# Reshaping a minibinder for a Micromonospora anti-anti-sigma factor

Our target is an anti-anti-sigma factor from Micromonospora, possibly just one domain of it: MDDAIGRGALRCDYSDVKAGTRHVTLSGEADLASADQLRSDLTRLLVPARVTCLTLDLTALRHLDCAALAALLAVRETAAAHGQRVVITAAIGTPARVLMLSAVGELFDYPPQPTAPAEFPTPGPSTLRRPSARRPLYPERYGSSARA

Our starting minibinder is: DEDKEEEIEELLELLRRGLEKVKNPEQLEDVFRVLRIVYPRQEKKVRRSPKDRRLLKKLFFKIVRKWRRKQ

Structure prediction before any mutation:
């Protein structure tokens, strides 16, 4: 509960939820004033070599602007250089709109499907289990924010 | 598509506000990183709308101009 104490308008709370995965909850405002803190905190959480994935919950953020997007992108680039993934699992309100508007969310597998891993877990269909069970029955329902 | 025009205008506002807050070259380079992701995706969306392409280029030009002024 008291793992990460943000001092300005941004707080980053985290927990190690499974082998290699750290989950971060961001709250407050992610903007130019907190962008250095955001970048530094998330980069620090990726330092241990055992970390393979950082998941971000943005539902408690009230603001996300261009500087914060840049911080997230910089974190993602650093993570990718070490074979680590950064994924946004949830966002609402203005931060969600910013992610969709900019299409930056696509780089963080946002928006996710409700079925958790939003990844594309099966890179090859050569691992088909039962092809008869394939039923993609969705229209896109994310408002007007279709994937870019 | 009117939704795309509104999205472009909101995107312009997001980027313009980000640029106006920049105080050093590292922050400006961060805006460019966002632009490098955003611009190609938006350009593809507006390829069929000369008006929207013009708006997108106007935003990009403003960012480049502001960067030159800080040089």
């Amino acid at each position: 509960m008291d793992d990460a104490i943000g001092r300005g308008a941004l707080r980053c709370d985290y927990s190690d939820v499974k082998a290699g995965t750290r989950h971060v909850t961001l709250s407050g405002e992610a903007d130019l004033a907190s962008a250095d803190q955001l970048r530094s905190d998330l980069t620090r959480l990726l330092v241990p070599a055992r970390v393979t994935c950082l998941t971000l919950d943005l539902t408690a953020l009230r603001h996300l602007d261009c500087a914060a997007l840049a911080a997230l992108l910089a974190v993602r680039e650093t993570a990718a250089a070490h074979g680590q993934r950064v994924v946004i699992t949830a966002a609402i309100g203005t931060p969600a709109r910013v992610l969709m508007l900019s299409a930056v969310g696509e780089l963080f597998d946002y928006p996710p499907q409700p079925t958790a891993p939003a990844e594309f877990p099966t890179p090859g269909p050569s691992t088909l289990r039962r092809p008869s069970a394939r039923r993609p029955l969705y229209p896109e329902r994310y408002g007007s924010s279709a994937r870019a | 598509d009117e939704d795309k025009e509104e999205e472009i205008e909101e995107l312009l506002e997001l980027l313009r506000r980000g640029l106006e807050k920049v105080k050093n070259p590292e922050q400006l380079e961060d805006v460019f990183r966002v632009l490098r992701i955003v611009y190609p995706r938006q350009e593809k969306k507006v390829r069929r709308s000369p008006k929207d392409r013009r708006l997108l280029k106007k935003l990009f030009f403003k960012i480049v101009r502001k960067w030159r002024r800080k040089q």

Every structure and binding outcome we discuss is computed, not measured.

## Aspartate 1 to serine, leucine 14 to phenylalanine, lysine 21 to leucine

The predicted interface is far more stable after these binder changes. In helix 1, Phe14 keeps leucine's contacts with the target's Asp65, Cys66 and Val98, and also reaches Leu69. Leu21 gives up a salt bridge to the target's Asp65, and Ser1 makes no lasting contact. The larger ring may fill a hydrophobic patch better, though we can't credit it alone. We carry all three forward.

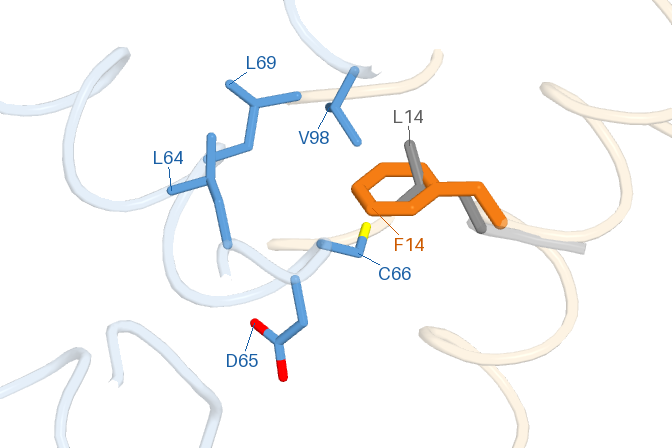
Leucine 14 to phenylalanine near Asp65, Cys66, Leu69 and Val98, with the old side chain gray, the new orange and target residues blue. In every panel, a dashed line is a polar contact in that particular model; only those that persist from model to model count as bonds in the text.

## Glutamine 27 to arginine, aspartate 30 to glutamate, valine 34 to alanine

Here's the takeaway: predicted binding deteriorates sharply, and no reliable placement emerges. These helix 2 residues previously touch the target's Leu32, Ala70 and, through valine, Cys66 and Leu69. Alanine may leave a gap there. We keep the best design so far.

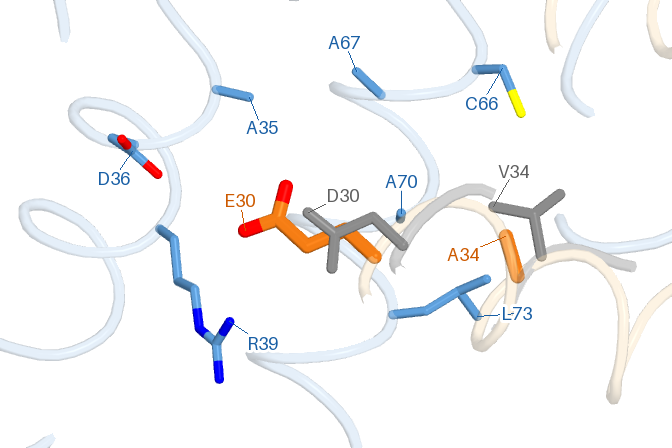
Valine 34 to alanine and aspartate 30 to glutamate near the target's Arg39, Cys66 and Ala70.

## Glutamate 10 to tryptophan, aspartate 30 to leucine, glutamine 42 to valine

These substitutions greatly reduce predicted affinity. Trp10 spreads across the target's Thr94, Arg97, Val98 and Leu101, but sacrifices the Arg97 salt bridge. Val42 loses a hydrogen bond to the target's Leu101 backbone, while Leu30 still meets Ala70. Extra nonpolar contact apparently fails to repay the polar losses.

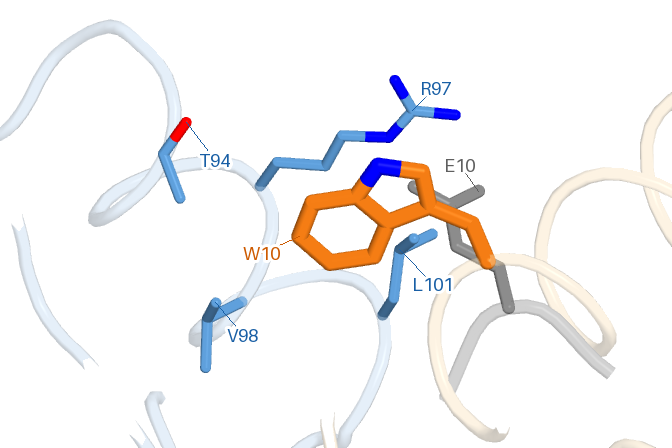
Glutamate 10 to tryptophan beside the target's Thr94, Arg97, Val98 and Leu101.

## Valine 34 to leucine, lysine 51 to arginine, lysine 70 to serine

This variant is a worse predicted binder than the best design so far. Leu34 trades the target's Cys66 for Leu73, and the binder's Gln27 moves from the target's Leu32 to Asp36. The longer leucine may be nudging helix 2. Both other changes lie in helix 3, without stable target contacts.

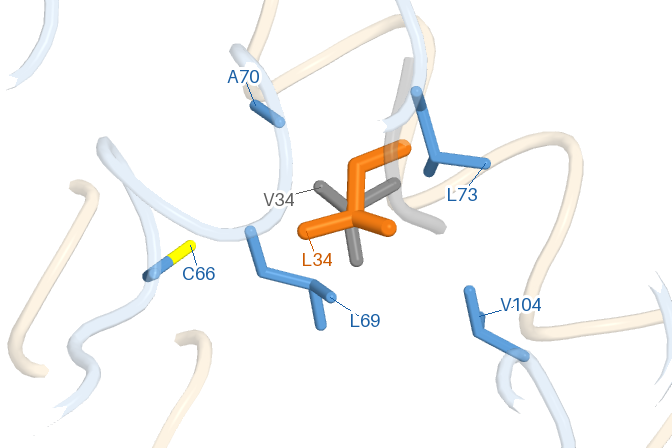
Valine 34 to leucine near the target's Cys66, Leu69 and Leu73, with the old binder overlaid on the new pose.

## Glutamate 7 to tryptophan, leucine 11 to isoleucine, glycine 18 to proline

The modelled interface is far less stable, and its geometry is uncertain. Originally, Glu7 and Leu11 rest against the target's Leu101, and Gly18 grazes Cys66. Proline lacks the backbone hydrogen a helix uses, so it may distort helix 1.

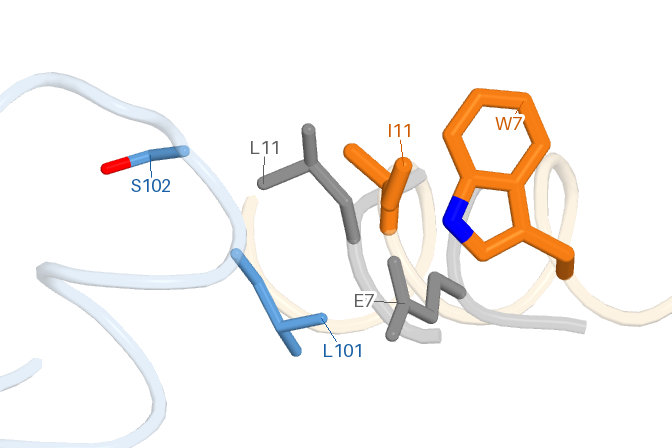
Glutamate 7 to tryptophan and leucine 11 to isoleucine, overlaid on the earlier pose near the target's Leu101 and Ser102.

## Glutamate 10 to tryptophan, glutamine 27 to leucine, glutamine 42 to methionine

Our takeaway is that predicted binding falls steeply. Leu27 keeps the target's Leu32, but Trp10 forfeits the Arg97 bridge and Met42 the Leu101 hydrogen bond. The binder's Phe14 also slips off the target's Asp65 and Val98. We have now lost the same polar pair twice, with similar results.

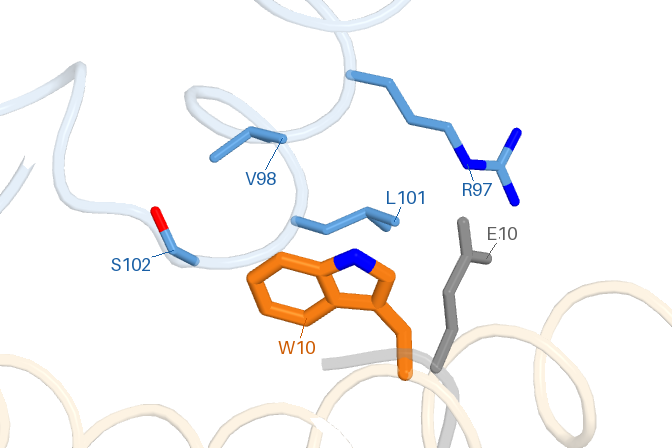
Glutamate 10 to tryptophan beside the target's Arg97, Val98, Leu101 and Ser102.

## Lysine 4 to alanine, aspartate 30 to glutamate, lysine 66 to glutamate

These substitutions enhance predicted affinity. Where Asp30 rests on the target's Ala70, the longer Glu30 forms a salt bridge with Arg39. The binder's Arg33 also pairs with the target's Glu77, and its Arg41 gains contact with Val104.

Neither replaced lysine contacts the target steadily, so Glu30 is a tempting explanation, but it isn't isolated, and it also appears in an earlier, much weaker variant. This becomes the best design so far, with all three changes kept.

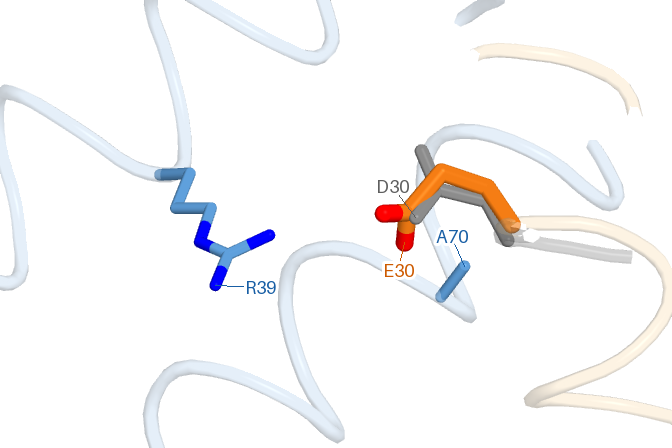
Aspartate 30 to glutamate near the target's Arg39 and Ala70.

## Leucine 11 to methionine, arginine 33 to lysine, aspartate 52 to leucine

We get a far worse predicted binder, with no dependable docking. Leu11 previously covers the target's Leu101 and Ser102, while Arg33 touches Ala74 and bridges to Glu77. Lysine preserves the charge but perhaps not the reach. The binder's Asp52 has no target partner to lose.

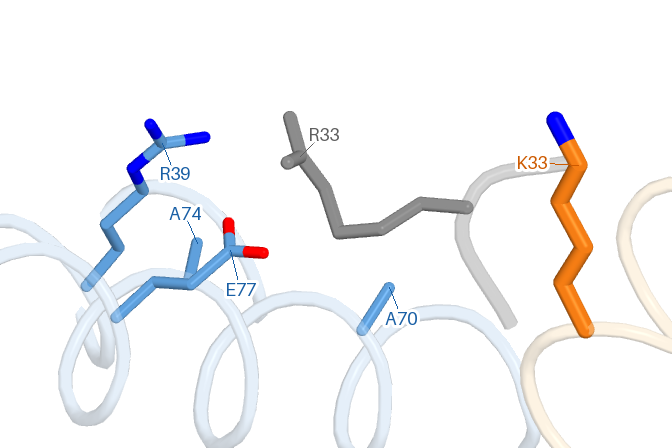
Arginine 33 to lysine, overlaid on the earlier pose near the target's Ala74 and Glu77.

## Glutamate 7 to lysine, valine 22 to alanine, glutamate 30 to proline

The predicted interface is about as stable as before. Lys7 retains the target's Leu101 and adds Met100, while Ala22, in a loop, brushes Leu32. Notice that Pro30 abandons the bridge to the target's Arg39. Either that bridge is dispensable or the other changes compensate. We don't adopt this variant.

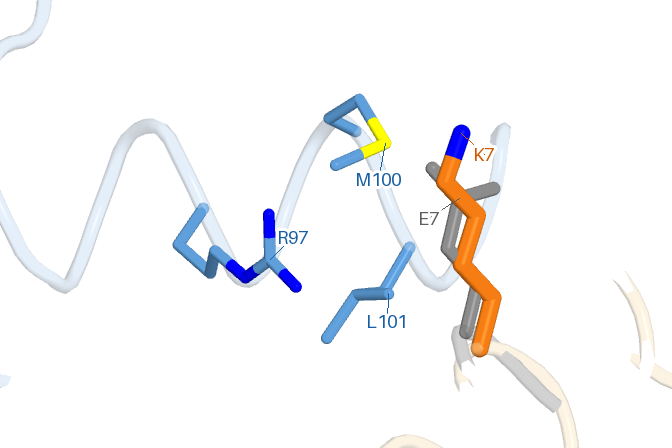
Glutamate 7 to lysine near the target's Arg97, Met100 and Leu101.

## Glutamate 7 to proline, arginine 17 to glutamine, glycine 18 to glutamate

The message here is that predicted binding deteriorates badly. Pro7 only grazes the target's Leu101, and position 17 stays out of contact. Glu18 gains a hydrogen bond to the target's Cys66 backbone but puts negative charge beside Asp65, and the binder's Glu30 loses its bridge. Repulsion and crowding are plausible causes.

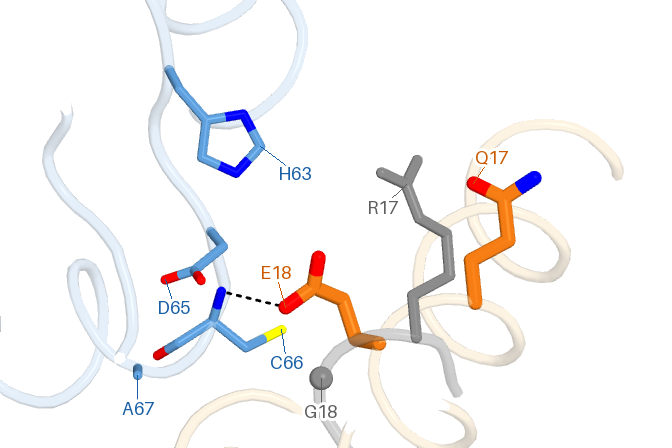
Glycine 18 to glutamate and arginine 17 to glutamine near the target's Asp65 and Cys66.

## Glutamate 7 to alanine, leucine 11 to phenylalanine, arginine 17 to lysine

These substitutions sharply reduce predicted affinity, leaving the placement unresolved. Arg17 has no steady partner, but Glu7 and Leu11 both lean on the target's Leu101. Shrinking one and enlarging the other may spoil that fit.

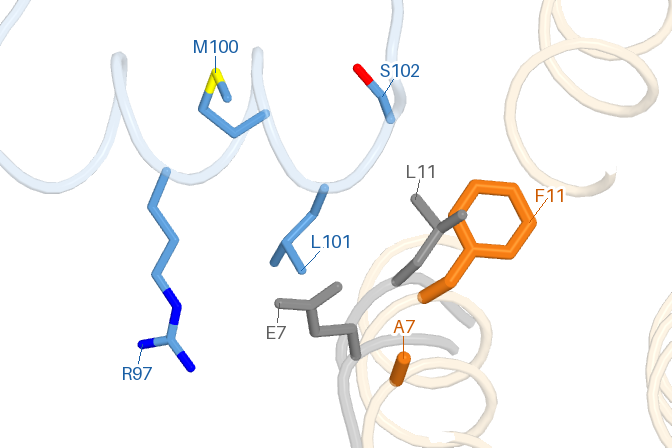
Leucine 11 to phenylalanine and glutamate 7 to alanine near the target's Leu101 and Ser102.

## Leucine 21 to histidine, glutamine 27 to asparagine, arginine 41 to glycine

This is a much worse predicted binder, without a trustworthy pose. Leu21 and Gln27 previously sit by the target's Leu32. Arg41 does more: it bridges to the target's Glu106, hydrogen-bonds to the Ala103 backbone, and lies against Val104 and Leu107. Glycine has no side chain to offer, probably the largest loss.

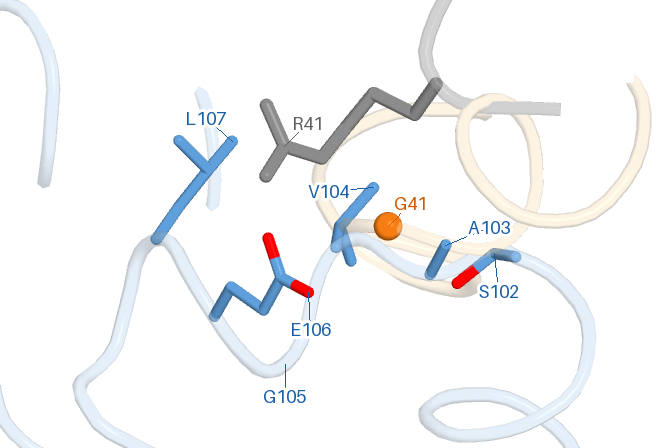
Arginine 41 to glycine, overlaid on the earlier pose near the target's Ala103, Val104, Glu106 and Leu107.

## Glutamate 10 to alanine, glutamine 27 to phenylalanine, arginine 41 to lysine

The computed interface is far less stable and can't be placed reliably. Ala10 cannot bridge to the target's Arg97, and Phe27 brings bulk to the position facing Leu32. Lys41 stays positive, but may not reproduce arginine's network around the target's Ala103 and Glu106.

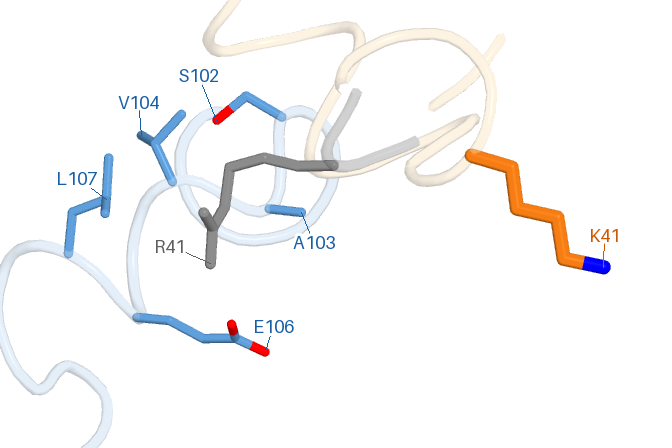
Arginine 41 to lysine, overlaid on the earlier pose near the target's Ala103 and Glu106.

## Valine 34 to leucine, lysine 51 to arginine, lysine 70 to arginine

The upshot is a large drop in predicted binding. This time Leu34 keeps valine's target partners, Cys66, Leu69 and Ala70, and both helix 3 positions remain uninvolved. The binder's Arg33 and Arg41 lose the target's Ala74 and Val104, respectively, but the contacts don't explain so large a drop.

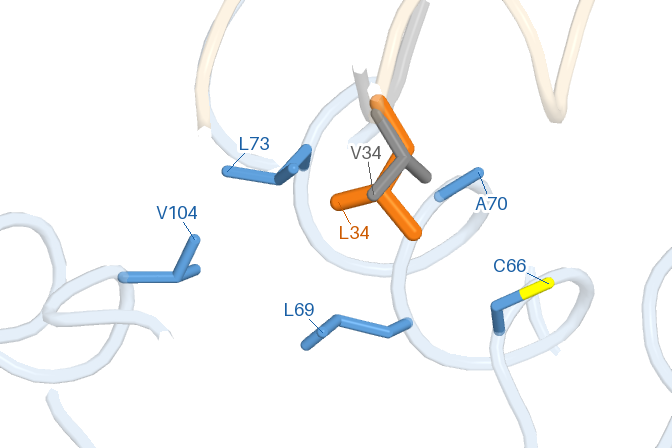
Valine 34 to leucine near the target's Cys66, Leu69 and Ala70.

## Phenylalanine 14 to tryptophan, leucine 21 to alanine, lysine 45 to arginine

These substitutions reduce predicted affinity. Trp14 keeps phenylalanine's partners and adds a hydrogen bond to the target's Leu64 backbone. Ala21 and Arg45 retain fewer of their predecessors' glancing contacts, and the binder's Arg33 and Arg41 again lose the target's Ala74 and Val104. The bigger ring may shift the fit.

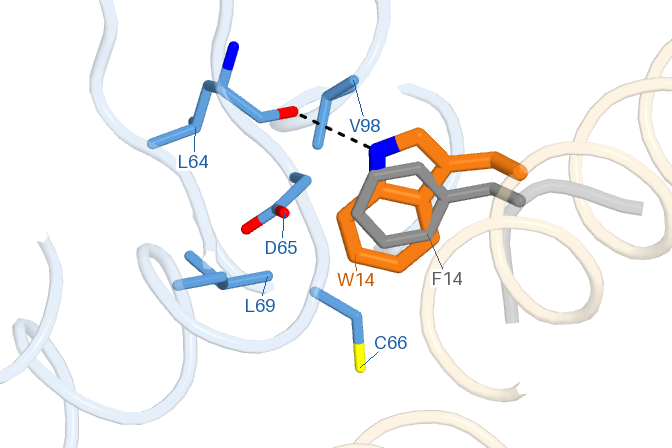
Phenylalanine 14 to tryptophan near the target's Leu64, Cys66, Leu69 and Val98.

## Glutamate 10 to lysine, phenylalanine 14 to aspartate, glutamate 30 to glutamine

This variant is predicted to bind far worse, and it docks differently. Lys10 and Gln30 lose the bridges to the target's Arg97 and Arg39. Asp14 hydrogen-bonds to the target's backbone, but leaves Leu69 and Val98 and sits near negative Asp65. Charge seems a poor substitute for the ring.

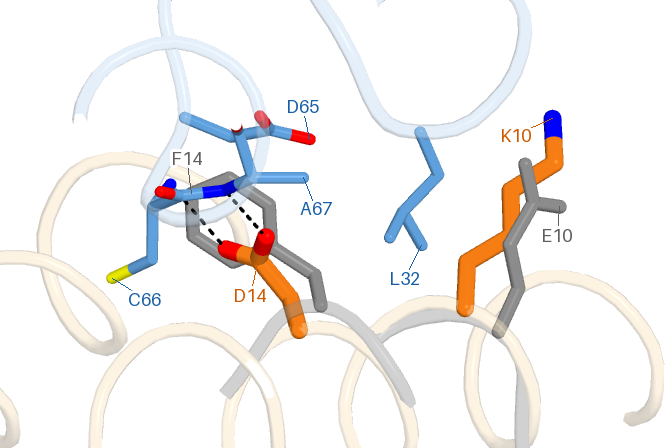
Phenylalanine 14 to aspartate and glutamate 10 to lysine near the target's Leu32, Asp65 and Cys66, with the old binder overlaid on the new pose.

## Glutamate 7 to tyrosine, leucine 11 to methionine, phenylalanine 14 to arginine

The predicted interface is much less stable, with no clear arrangement. We alter both Glu7 and Leu11 against the target's Leu101, and put a charge where Phe14 meets Leu69 and Val98. Burying arginine there is probably costly.

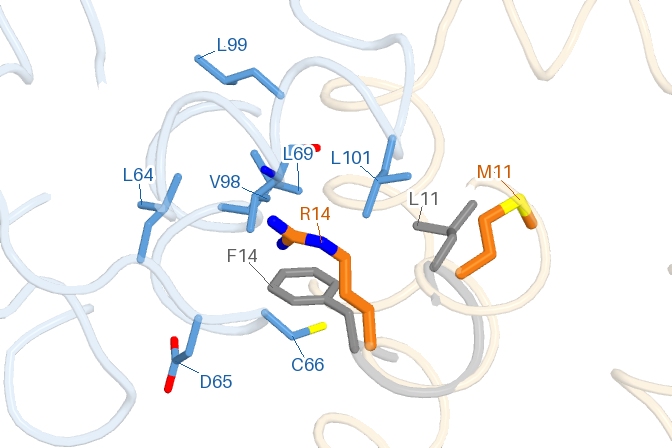
Phenylalanine 14 to arginine and leucine 11 to methionine, overlaid on the earlier pose near the target's Leu69, Val98 and Leu101.

## Phenylalanine 14 to leucine, leucine 21 to phenylalanine, glutamate 30 to tryptophan

Here's the takeaway: predicted binding worsens greatly, and the pose is uncertain. Leu14 restores a side chain that initially misses the target's Leu69. Phe21 adds bulk near the target's Leu32, and Trp30 cannot bridge to Arg39. Moving the rings elsewhere apparently doesn't replace Phe14.

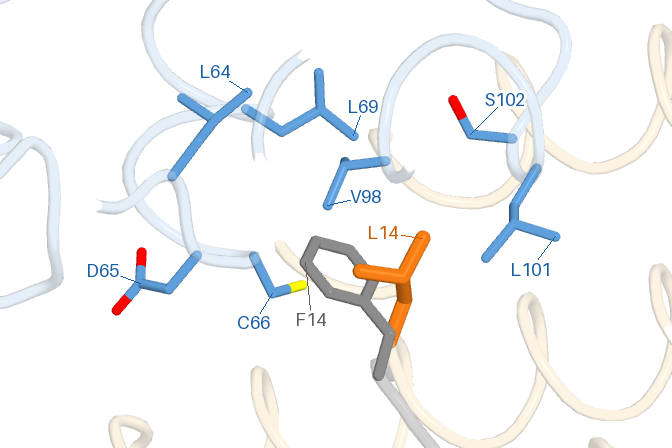
Phenylalanine 14 to leucine, overlaid on the earlier pose near the target's Cys66, Leu69 and Val98.

## Phenylalanine 14 to valine, valine 31 to arginine, glutamine 42 to leucine

These substitutions strongly reduce predicted affinity, and no convincing complex emerges. Val14 probably underfills phenylalanine's site, Arg31 replaces a small nonpolar contact with the target's Cys66, and leucine's side chain cannot hydrogen-bond to the Leu101 and Ser102 backbone.

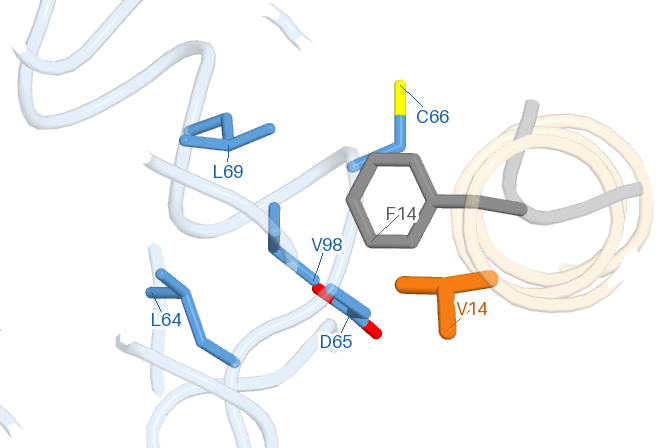
Phenylalanine 14 to valine near the target's Cys66, Leu69 and Val98.

## What this target wants from a binder

Our best design overall carries Ser1, Ala4, Phe14, Leu21, Glu30 and Glu66. It is predicted to bind far better than the start, with a confidently modelled interface: SEDAEEEIEELLEFLRRGLELVKNPEQLEEVFRVLRIVYPRQEKKVRRSPKDRRLLKKLFFKIVREWRRKQ

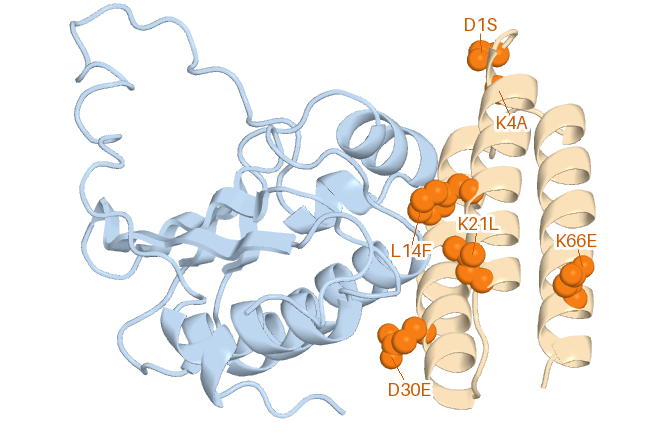
The final complex, with the target pale blue, the binder pale orange and side chains that differ from the start as orange spheres.

Since changes always come in threes, our lessons about single positions are inferences. The predictions favor a closely fitted nonpolar center. The binder's Phe14 covers the target's Cys66, Leu69 and Val98, and its Leu11 meets Leu101 and Ser102. Along helix 2, compact Val31, Val34, Ile37 and Val38 line the target's Cys66, Ala70, Leu73 and Ser102.

Around that center, the predictions favor matched polar partners. The binder's Glu10 pairs with the target's Arg97, Arg33 with Glu77, and Arg41 with Glu106, while Gln42 hydrogen-bonds to the target's backbone. Glu30 reaches the target's Arg39, though that bridge looks more negotiable.

Finally, the predictions argue against charge or a different size at binder position 14, resizing Val34, crowding Gly18, shortening Arg33 or Arg41, and trading Glu10 and Gln42 for nonpolar side chains.